The binder covers a patch of strands and loops on a DUF1735 domain-containing protein from Flavobacteriia. Much of this surface is hydrophobic, with charged and polar side chains among its leucines, valines and prolines. The binder is a nanobody of 118 residues, numbered sequentially along its chain rather than by an antibody scheme.

Target sequence: MKKTFLFLLLILAFISACEKDDFCLQNPVTPRLVITFFDDTNRETPKKVQRFSLIAEGVVDSLFTNISTLDSVAIPLNPNALETKYTLKKNTVNGATVDNEIATFTITYDTEQEYVSRSCGYKVIFKNVAFSADANTWITEFTPTTLTTIDNQNSAHVQIFH

Starting nanobody: QVQLQESGGGLVQPGGSLRLSCAASGSISNIFAIGWYRQVPGKERELVATIIHGTKPAFADSARGRFTISRGNAKNTVYLQMNNLKPEDTAVYYCWSFDVGHSFSATWGQGTQVTVSS

This is the structural model for those sequences.
Amino acid sequence: MKKTFLFLLLILAFISACEKDDFCLQNPVTPRLVITFFDDTNRETPKKVQRFSLIAEGVVDSLFTNISTLDSVAIPLNPNALETKYTLKKNTVNGATVDNEIATFTITYDTEQEYVSRSCGYKVIFKNVAFSADANTWITEFTPTTLTTIDNQNSAHVQIFH
Amino acid sequence: QVQLQESGGGLVQPGGSLRLSCAASGSISNIFAIGWYRQVPGKERELVATIIHGTKPAFADSARGRFTISRGNAKNTVYLQMNNLKPEDTAVYYCWSFDVGHSFSATWGQGTQVTVSS
């Protein structure tokens, strides 16, 4: 009886420990849009953006401001909307507010929840993705203009030449 | 939702140092950026330093070389080390984060006052 009761207690402890298979080993993070920047006159040469600033429209505050070390960014898309719009600035003169070169870059898409696993739940992926830029003074071209799916961020999605 | 609590502000003489701390709590599973802004009354908030996931820390020109930003071993704490402080560094310093998981929005701390004065 005492040994049987102790054995049952050990089994109950085991069952409780086995419930901890809820760890998500995959990062179920909604993928970011990876943009790479290249020199327009030498299109295989990465080109850092001088004093780069990124502002998401509909969001009160800048994501980051006046960063000069980037020739690649991974930026979020809004999973609760069918559009994300960014103001991209480069500042070649005297700081963030004077003589900035400004471009508005728009990403449109459908969203789809993708099941990952019981422990990870769902992530949002983006389908039927289209890119556009308003008239601007610094983005010469970008490619591609559409993508079928963004479901990971393992490689660049869009190249911007400037 | 993410909640941010700053500490470490105060009064310091020119040339002195302060270390600000920001503790993040709540739903912190998908923070894209975390860092520090400052605001002088009547002026817009300005970036001081930021950590953006997947990049090296970035600094405003006024802070470069004097300030450093780091994460604590406790994954939910960010520090701003401010050295060689000047009167023009006097401001309210805000911890700031951008969450992309739940709300696609910024969260601000309540702010901590830094005063550099003799």

Every structure and every effect on binding described here is a computed prediction, not a measurement. Replacements are always in the binder, and each variant is built on, and compared with, the best design so far.

## Phe98Gly

Phe98, in CDR3, rests against the target's Val59 and Leu63. With glycine here, the variant ranks far worse and has no reliable pose. Removing the ring probably strips away an important hydrophobic anchor.

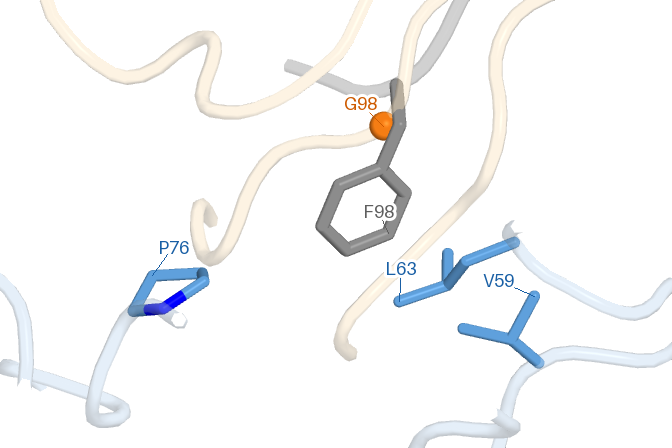
Phe98Gly near target Val59, Leu63 and Pro76, with the old side chain gray, the new one orange and the target's residues blue. Each close-up shows one of several predicted models, with close polar atoms joined by dashes; the text goes by what most predictions agree on, which may be fewer bonds.

## Phe32Trp and Ala106Ser

Phe32, in CDR1, lies against target Arg32, Leu63, Phe64 and Pro76, while Ala106, in CDR3, only grazes target Asp61. The pair ranks far better, and both replacements are carried forward.

Trp32 keeps the old contacts, reaches target Ile75 and hydrogen-bonds to the backbone of target Ala74; Ser106 bonds to target Asp61. The pose shifts, bringing binder Thr55 against target Val73 and the Ala74 backbone. Tryptophan's larger ring and NH donor plausibly suit this site, though the variant does not separate the two replacements.

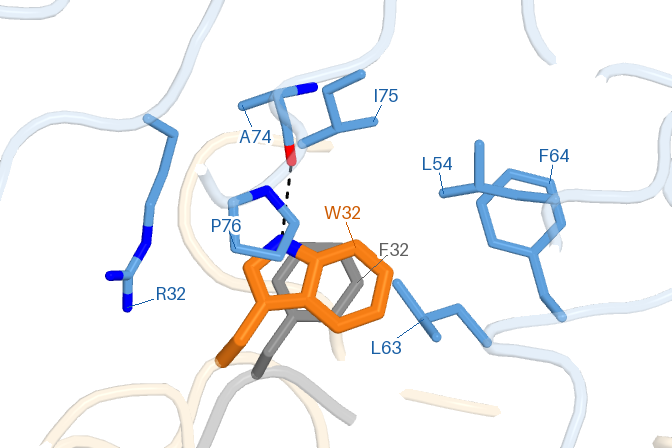
Phe32Trp among target Arg32, Leu63, Phe64, Ala74, Ile75 and Pro76.

## Ile52Lys and Gly101Phe

Ile52, in CDR2, contacts target Phe64, and the backbone of Gly101, in CDR3, hydrogen-bonds to target Asn80. Replacing both ranks far worse, leaving no dependable pose. A charge against an aromatic ring, or bulk in place of glycine, could be responsible.

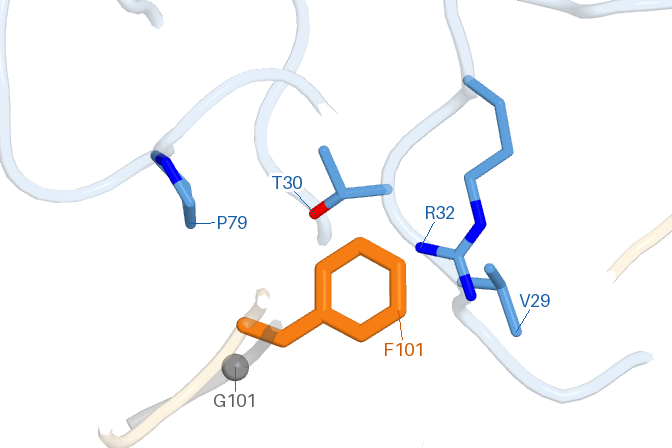
Gly101Phe, laid onto the earlier design's pose, with target Val29, Thr30, Arg32 and Pro79.

## Asn30His and Ala58Gly

Binder Asn30 hydrogen-bonds to target Arg32, and binder Ala58 sits against target Ile67. This variant ranks far worse. His30 finds no stable partner and Gly58 hardly reaches Ile67. The pose moves, and binder His53 and Thr55 lose hydrogen bonds, suggesting that one or both original residues help seat the binder.

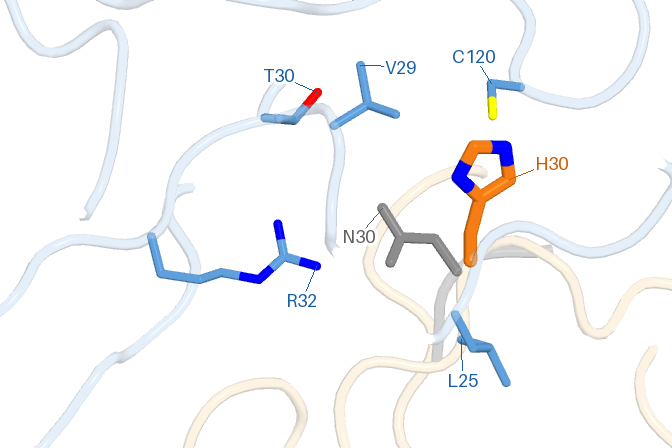
Asn30His near target Val29, Thr30 and Arg32.

## Gly101Pro

Here Gly101, with its backbone bond to target Asn80, is replaced alone. Proline ranks far worse. It merely brushes target Pro79 and Asn80, and binder Thr55 loses its hold on target Val73 and Ala74. The loop probably needs a backbone shape that glycine allows and proline does not.

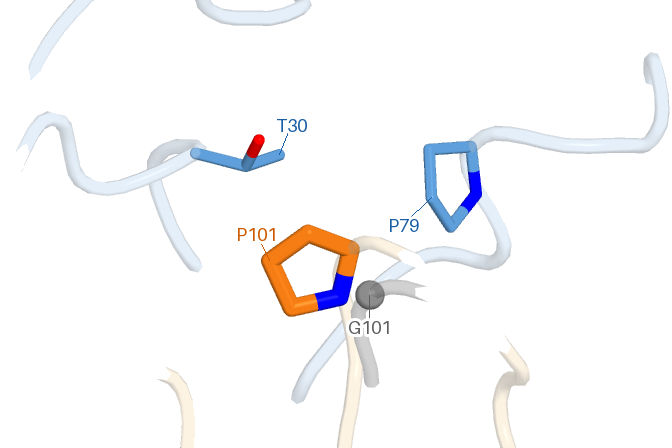
Gly101Pro beside target Thr30 and Pro79.

## Pro57Phe

Pro57, in CDR2, has no lasting contact with the target. The phenylalanine variant ranks worse. Its ring does reach target Phe64, but binder Thr55 again parts from target Val73 and Ala74. Proline may support the interface indirectly by shaping CDR2.

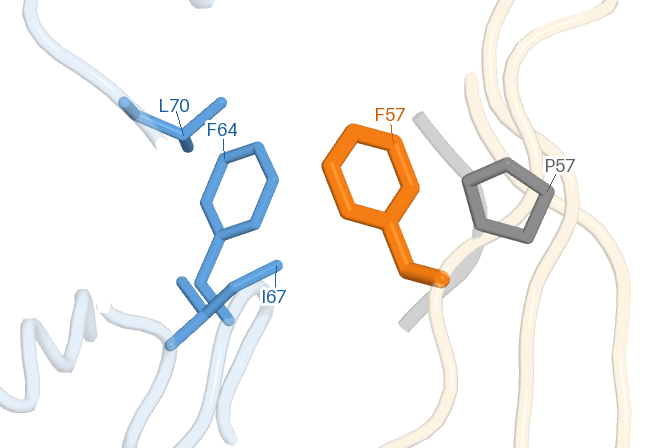
Pro57Phe, with the old binder laid onto the new pose, near target Phe64, Ile67 and Leu70.

## Lys56Arg and Ser106Asp

Binder Lys56 lies along target Leu70 and bonds to the backbone of target Thr69, despite the like charge of nearby target Lys48. Binder Ser106 bonds to target Asp61. Together the replacements rank far worse.

Arg56 makes no steady contact, while Asp106 meets target Val59 and the Val60 backbone instead. Binder Trp32 also loses target Ala74 and Ile75. Repulsion between Asp106 and target Asp61 may contribute, as may the loss of the lysine's contacts.

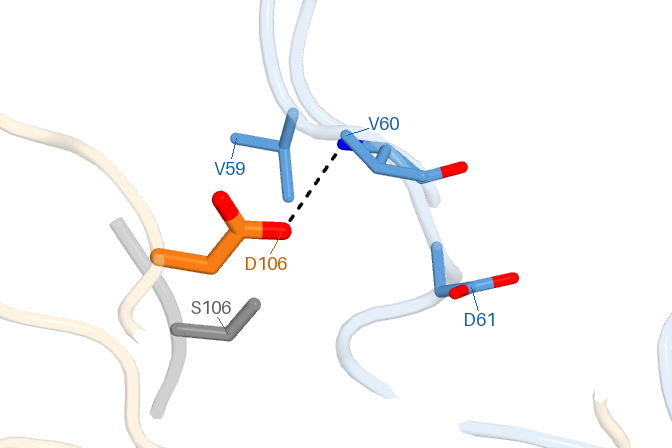
Ser106Asp beside target Val59, Val60 and Asp61.

## Phe98Leu and Gly101Leu

Leucine replaces both Phe98, which covers target Val59 and Leu63, and Gly101, which bonds to target Asn80. The result ranks far worse, with no trustworthy pose. Both positions have already proved sensitive alone, so either could account for it.

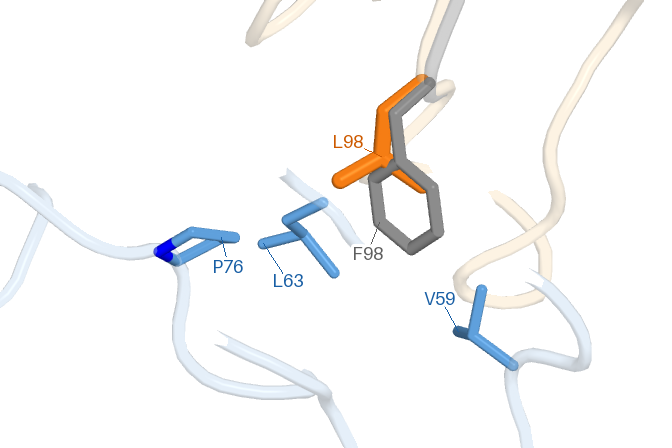
Phe98Leu with target Val59, Leu63 and Pro76.

## Trp32Ile and Phe59Met

Binder Trp32 spans target Arg32, Leu63, Phe64, Ile75 and Pro76 and bonds to the Ala74 backbone; binder Phe59 just grazes target Ile67. This combination ranks far worse. Ile32 retains only target Arg32 and Pro76, and Met59 stays marginal. The likelier cause is that isoleucine can neither fill the site nor donate the hydrogen bond.

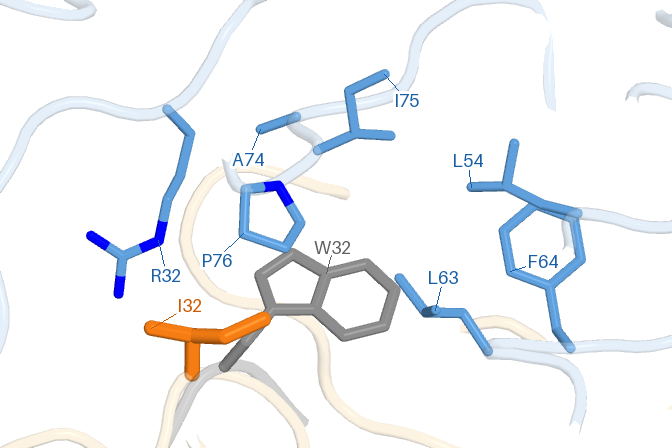
Trp32Ile among target Arg32, Leu63, Phe64, Ala74, Ile75 and Pro76.

## Ser106Val

Valine takes the place of Ser106, the hydrogen-bond partner of target Asp61, and the design ranks worse. Val106 only skims target Val59. A branched, nonpolar side chain may fit poorly beside the aspartate.

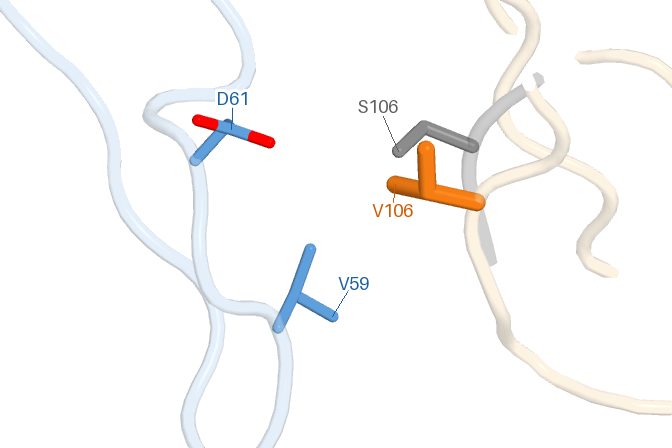
Ser106Val next to target Val59 and Asp61.

## Trp32Met and His102Leu

The broad contacts of binder Trp32 are changed again, along with His102, whose backbone bonds to target Asn80. The variant ranks far worse. Met32 touches target Thr30, Arg32 and Pro76 but gives up Leu63, Phe64, Ala74 and Ile75, and Leu102 scarcely meets Asn80. This again suggests a need for a large ring at binder position 32, although the second replacement clouds the comparison.

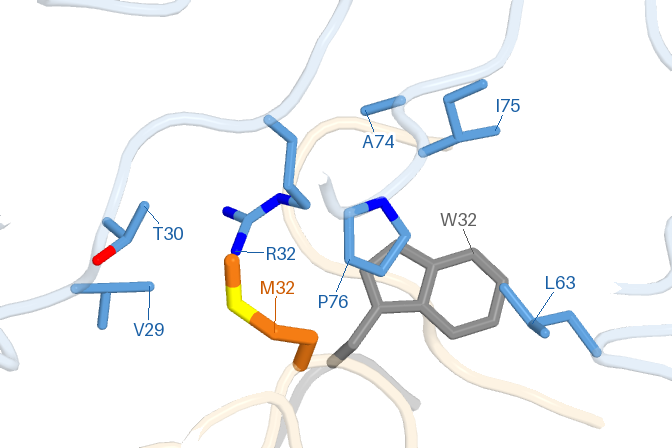
Trp32Met with target Thr30, Arg32, Leu63, Ala74, Ile75 and Pro76.

## Thr55Pro

Thr55, in CDR2, nestles against target Leu70 and Val73 and bonds to the Ala74 backbone. With proline, the design ranks worse. Pro55 holds no steady contact, and binder His53 loses its bond to target Arg32. New packing elsewhere apparently cannot make up for these losses.

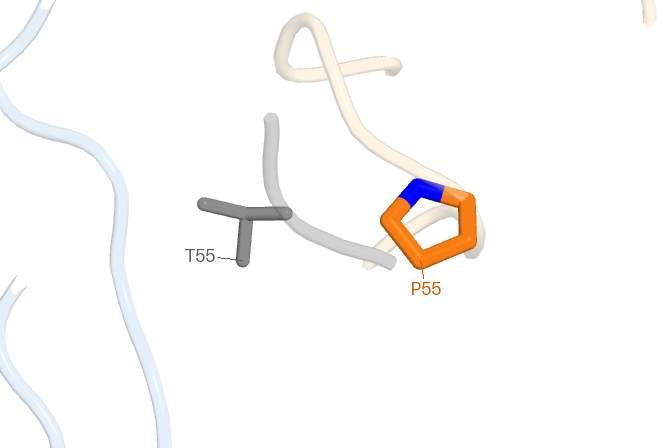
Thr55Pro, with the old binder laid onto the new pose and no target residue near enough to draw.

## Phe104Trp

Phe104, in CDR3, touches target Val59, Pro76, Leu77 and Asn78. Tryptophan ranks better and is carried forward. It leaves Val59, keeps the others and adds target Pro79 and Thr84. The wider ring probably covers this loop more fully.

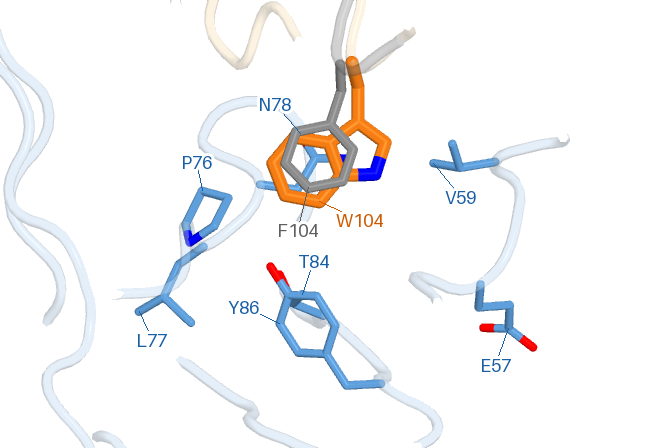
Phe104Trp with target Val59, Pro76, Leu77, Asn78 and Thr84.

## Ser106Gly

Glycine removes the side chain through which Ser106 bonds to target Asp61. The variant ranks about the same, and serine is retained. Gly106 has no stable contact, so that bond seems dispensable. Valine's earlier penalty therefore more likely reflects its bulk than its missing hydroxyl.

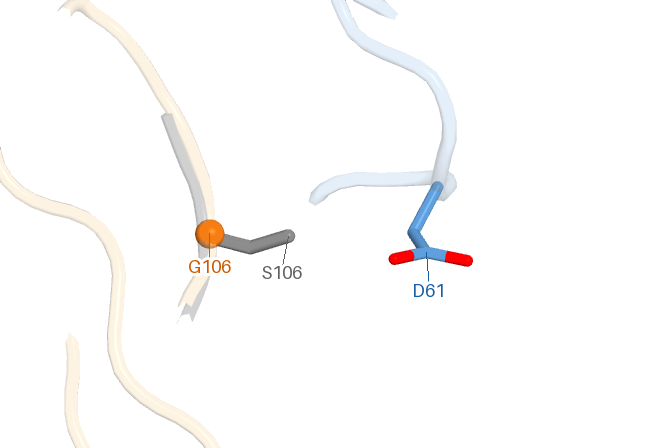
Ser106Gly beside target Asp61.

## His53Asp and His102Pro

In the best design so far, binder His53 only brushes target Arg32, Ala74 and Gln153, and binder His102 only brushes target Asn80. The double replacement ranks better, and both changes are kept.

Asp53 forms a salt bridge with target Arg32, while Pro102 remains peripheral. Binder Asn30 also regains a bond to that arginine, and binder Val100 reaches target Pro79. Charge pairing is the most visible explanation, but proline may also help by stiffening CDR3.

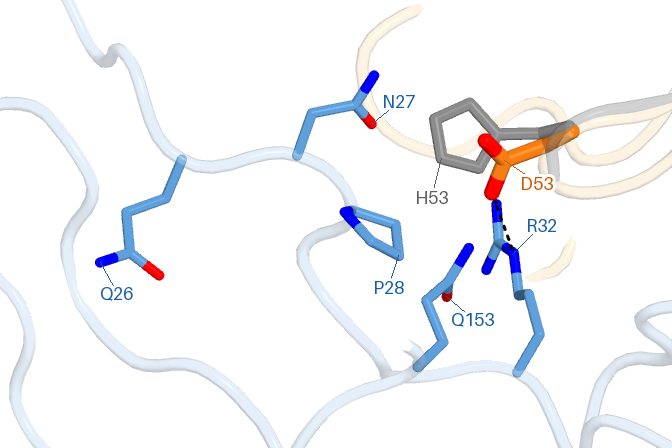
His53Asp near target Pro28, Arg32 and Gln153.

## Phe98His

Histidine replaces the Phe98 ring that lies on target Val59 and Leu63. It ranks far worse. His98 touches the same residues, so its contacts alone do not explain the drop, although binder Asn30, Trp32 and Val100 lose contacts elsewhere. A smaller, polar ring is probably a poor match for these hydrophobic partners.

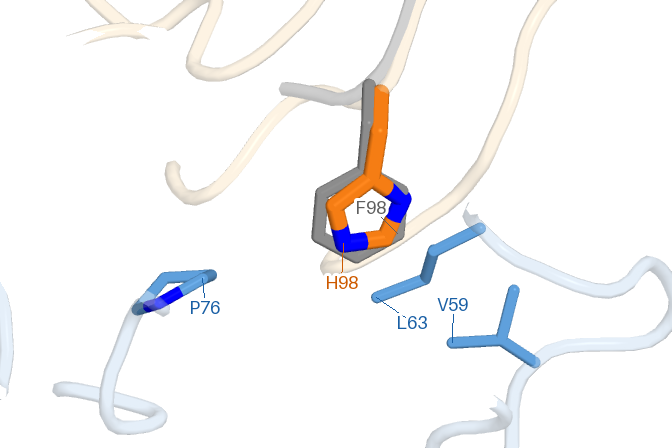
Phe98His with target Val59, Leu63 and Pro76.

## Asp53Val and Thr55Leu

Binder Asp53 pairs with target Arg32, and binder Thr55 contacts target Leu70, Val73 and the Ala74 backbone. Making both hydrophobic ranks far worse. Val53 touches target Pro28 instead, and Leu55 rests on Val73 and Ala74 without a hydrogen bond. Nonpolar packing seems a poor exchange for these polar links, though their separate shares are unknown.

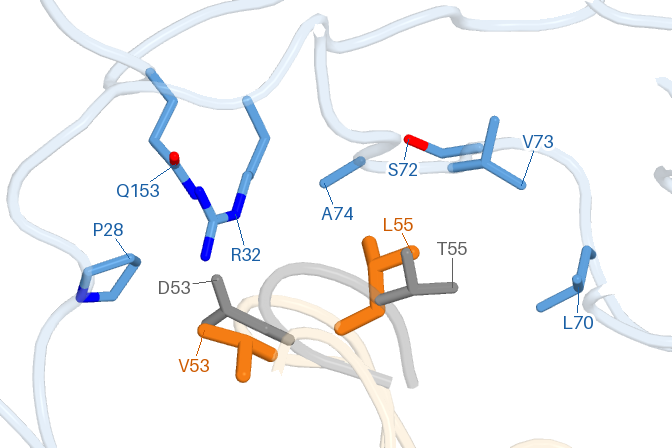
Asp53Val and Thr55Leu with target Pro28, Arg32, Leu70, Val73 and Ala74.

## The final design and the target's preferences

The best design overall carries Phe32Trp, His53Asp, His102Pro, Phe104Trp and Ala106Ser. It ranks far better than the starting nanobody, and its interface is predicted with confidence.

Final nanobody: QVQLQESGGGLVQPGGSLRLSCAASGSISNIWAIGWYRQVPGKERELVATIIDGTKPAFADSARGRFTISRGNAKNTVYLQMNNLKPEDTAVYYCWSFDVGPSWSSTWGQGTQVTVSS

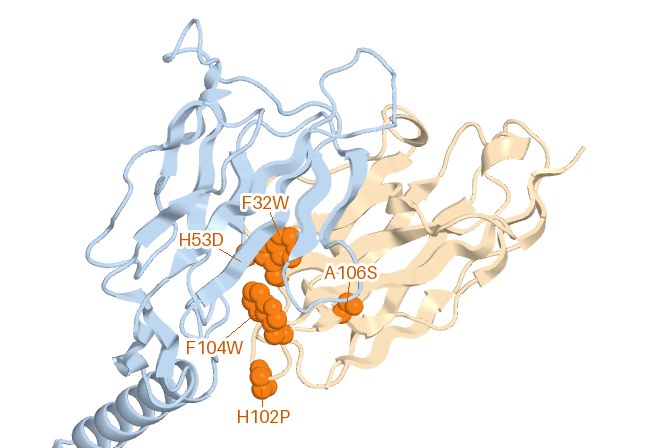
The final complex, with the target pale blue, the binder pale orange and side chains that differ from the start as orange spheres.

The predictions favor large aromatic side chains at the heart of this interface: Trp32 over target Leu63, Phe64, Ile75 and Pro76, Phe98 on target Val59 and Leu63, and Trp104 along the target loop from Pro76 to Pro79. Around these they favor specific polar partners, with binder Asp53 facing target Arg32, and binder Trp32 and Thr55 bonding to the backbone of target Ala74. The evidence for Trp32 and Asp53 comes only from paired replacements.

The predictions also favor keeping binder Gly101 and Pro57, probably for loop shape, and a small residue such as serine or glycine at binder position 106. They weigh against smaller or polar residues at binder position 98, aliphatic residues at 32, and bulk or negative charge beside target Asp61. New hydrophobic contacts that cost CDR2 its polar links to the target are also best avoided.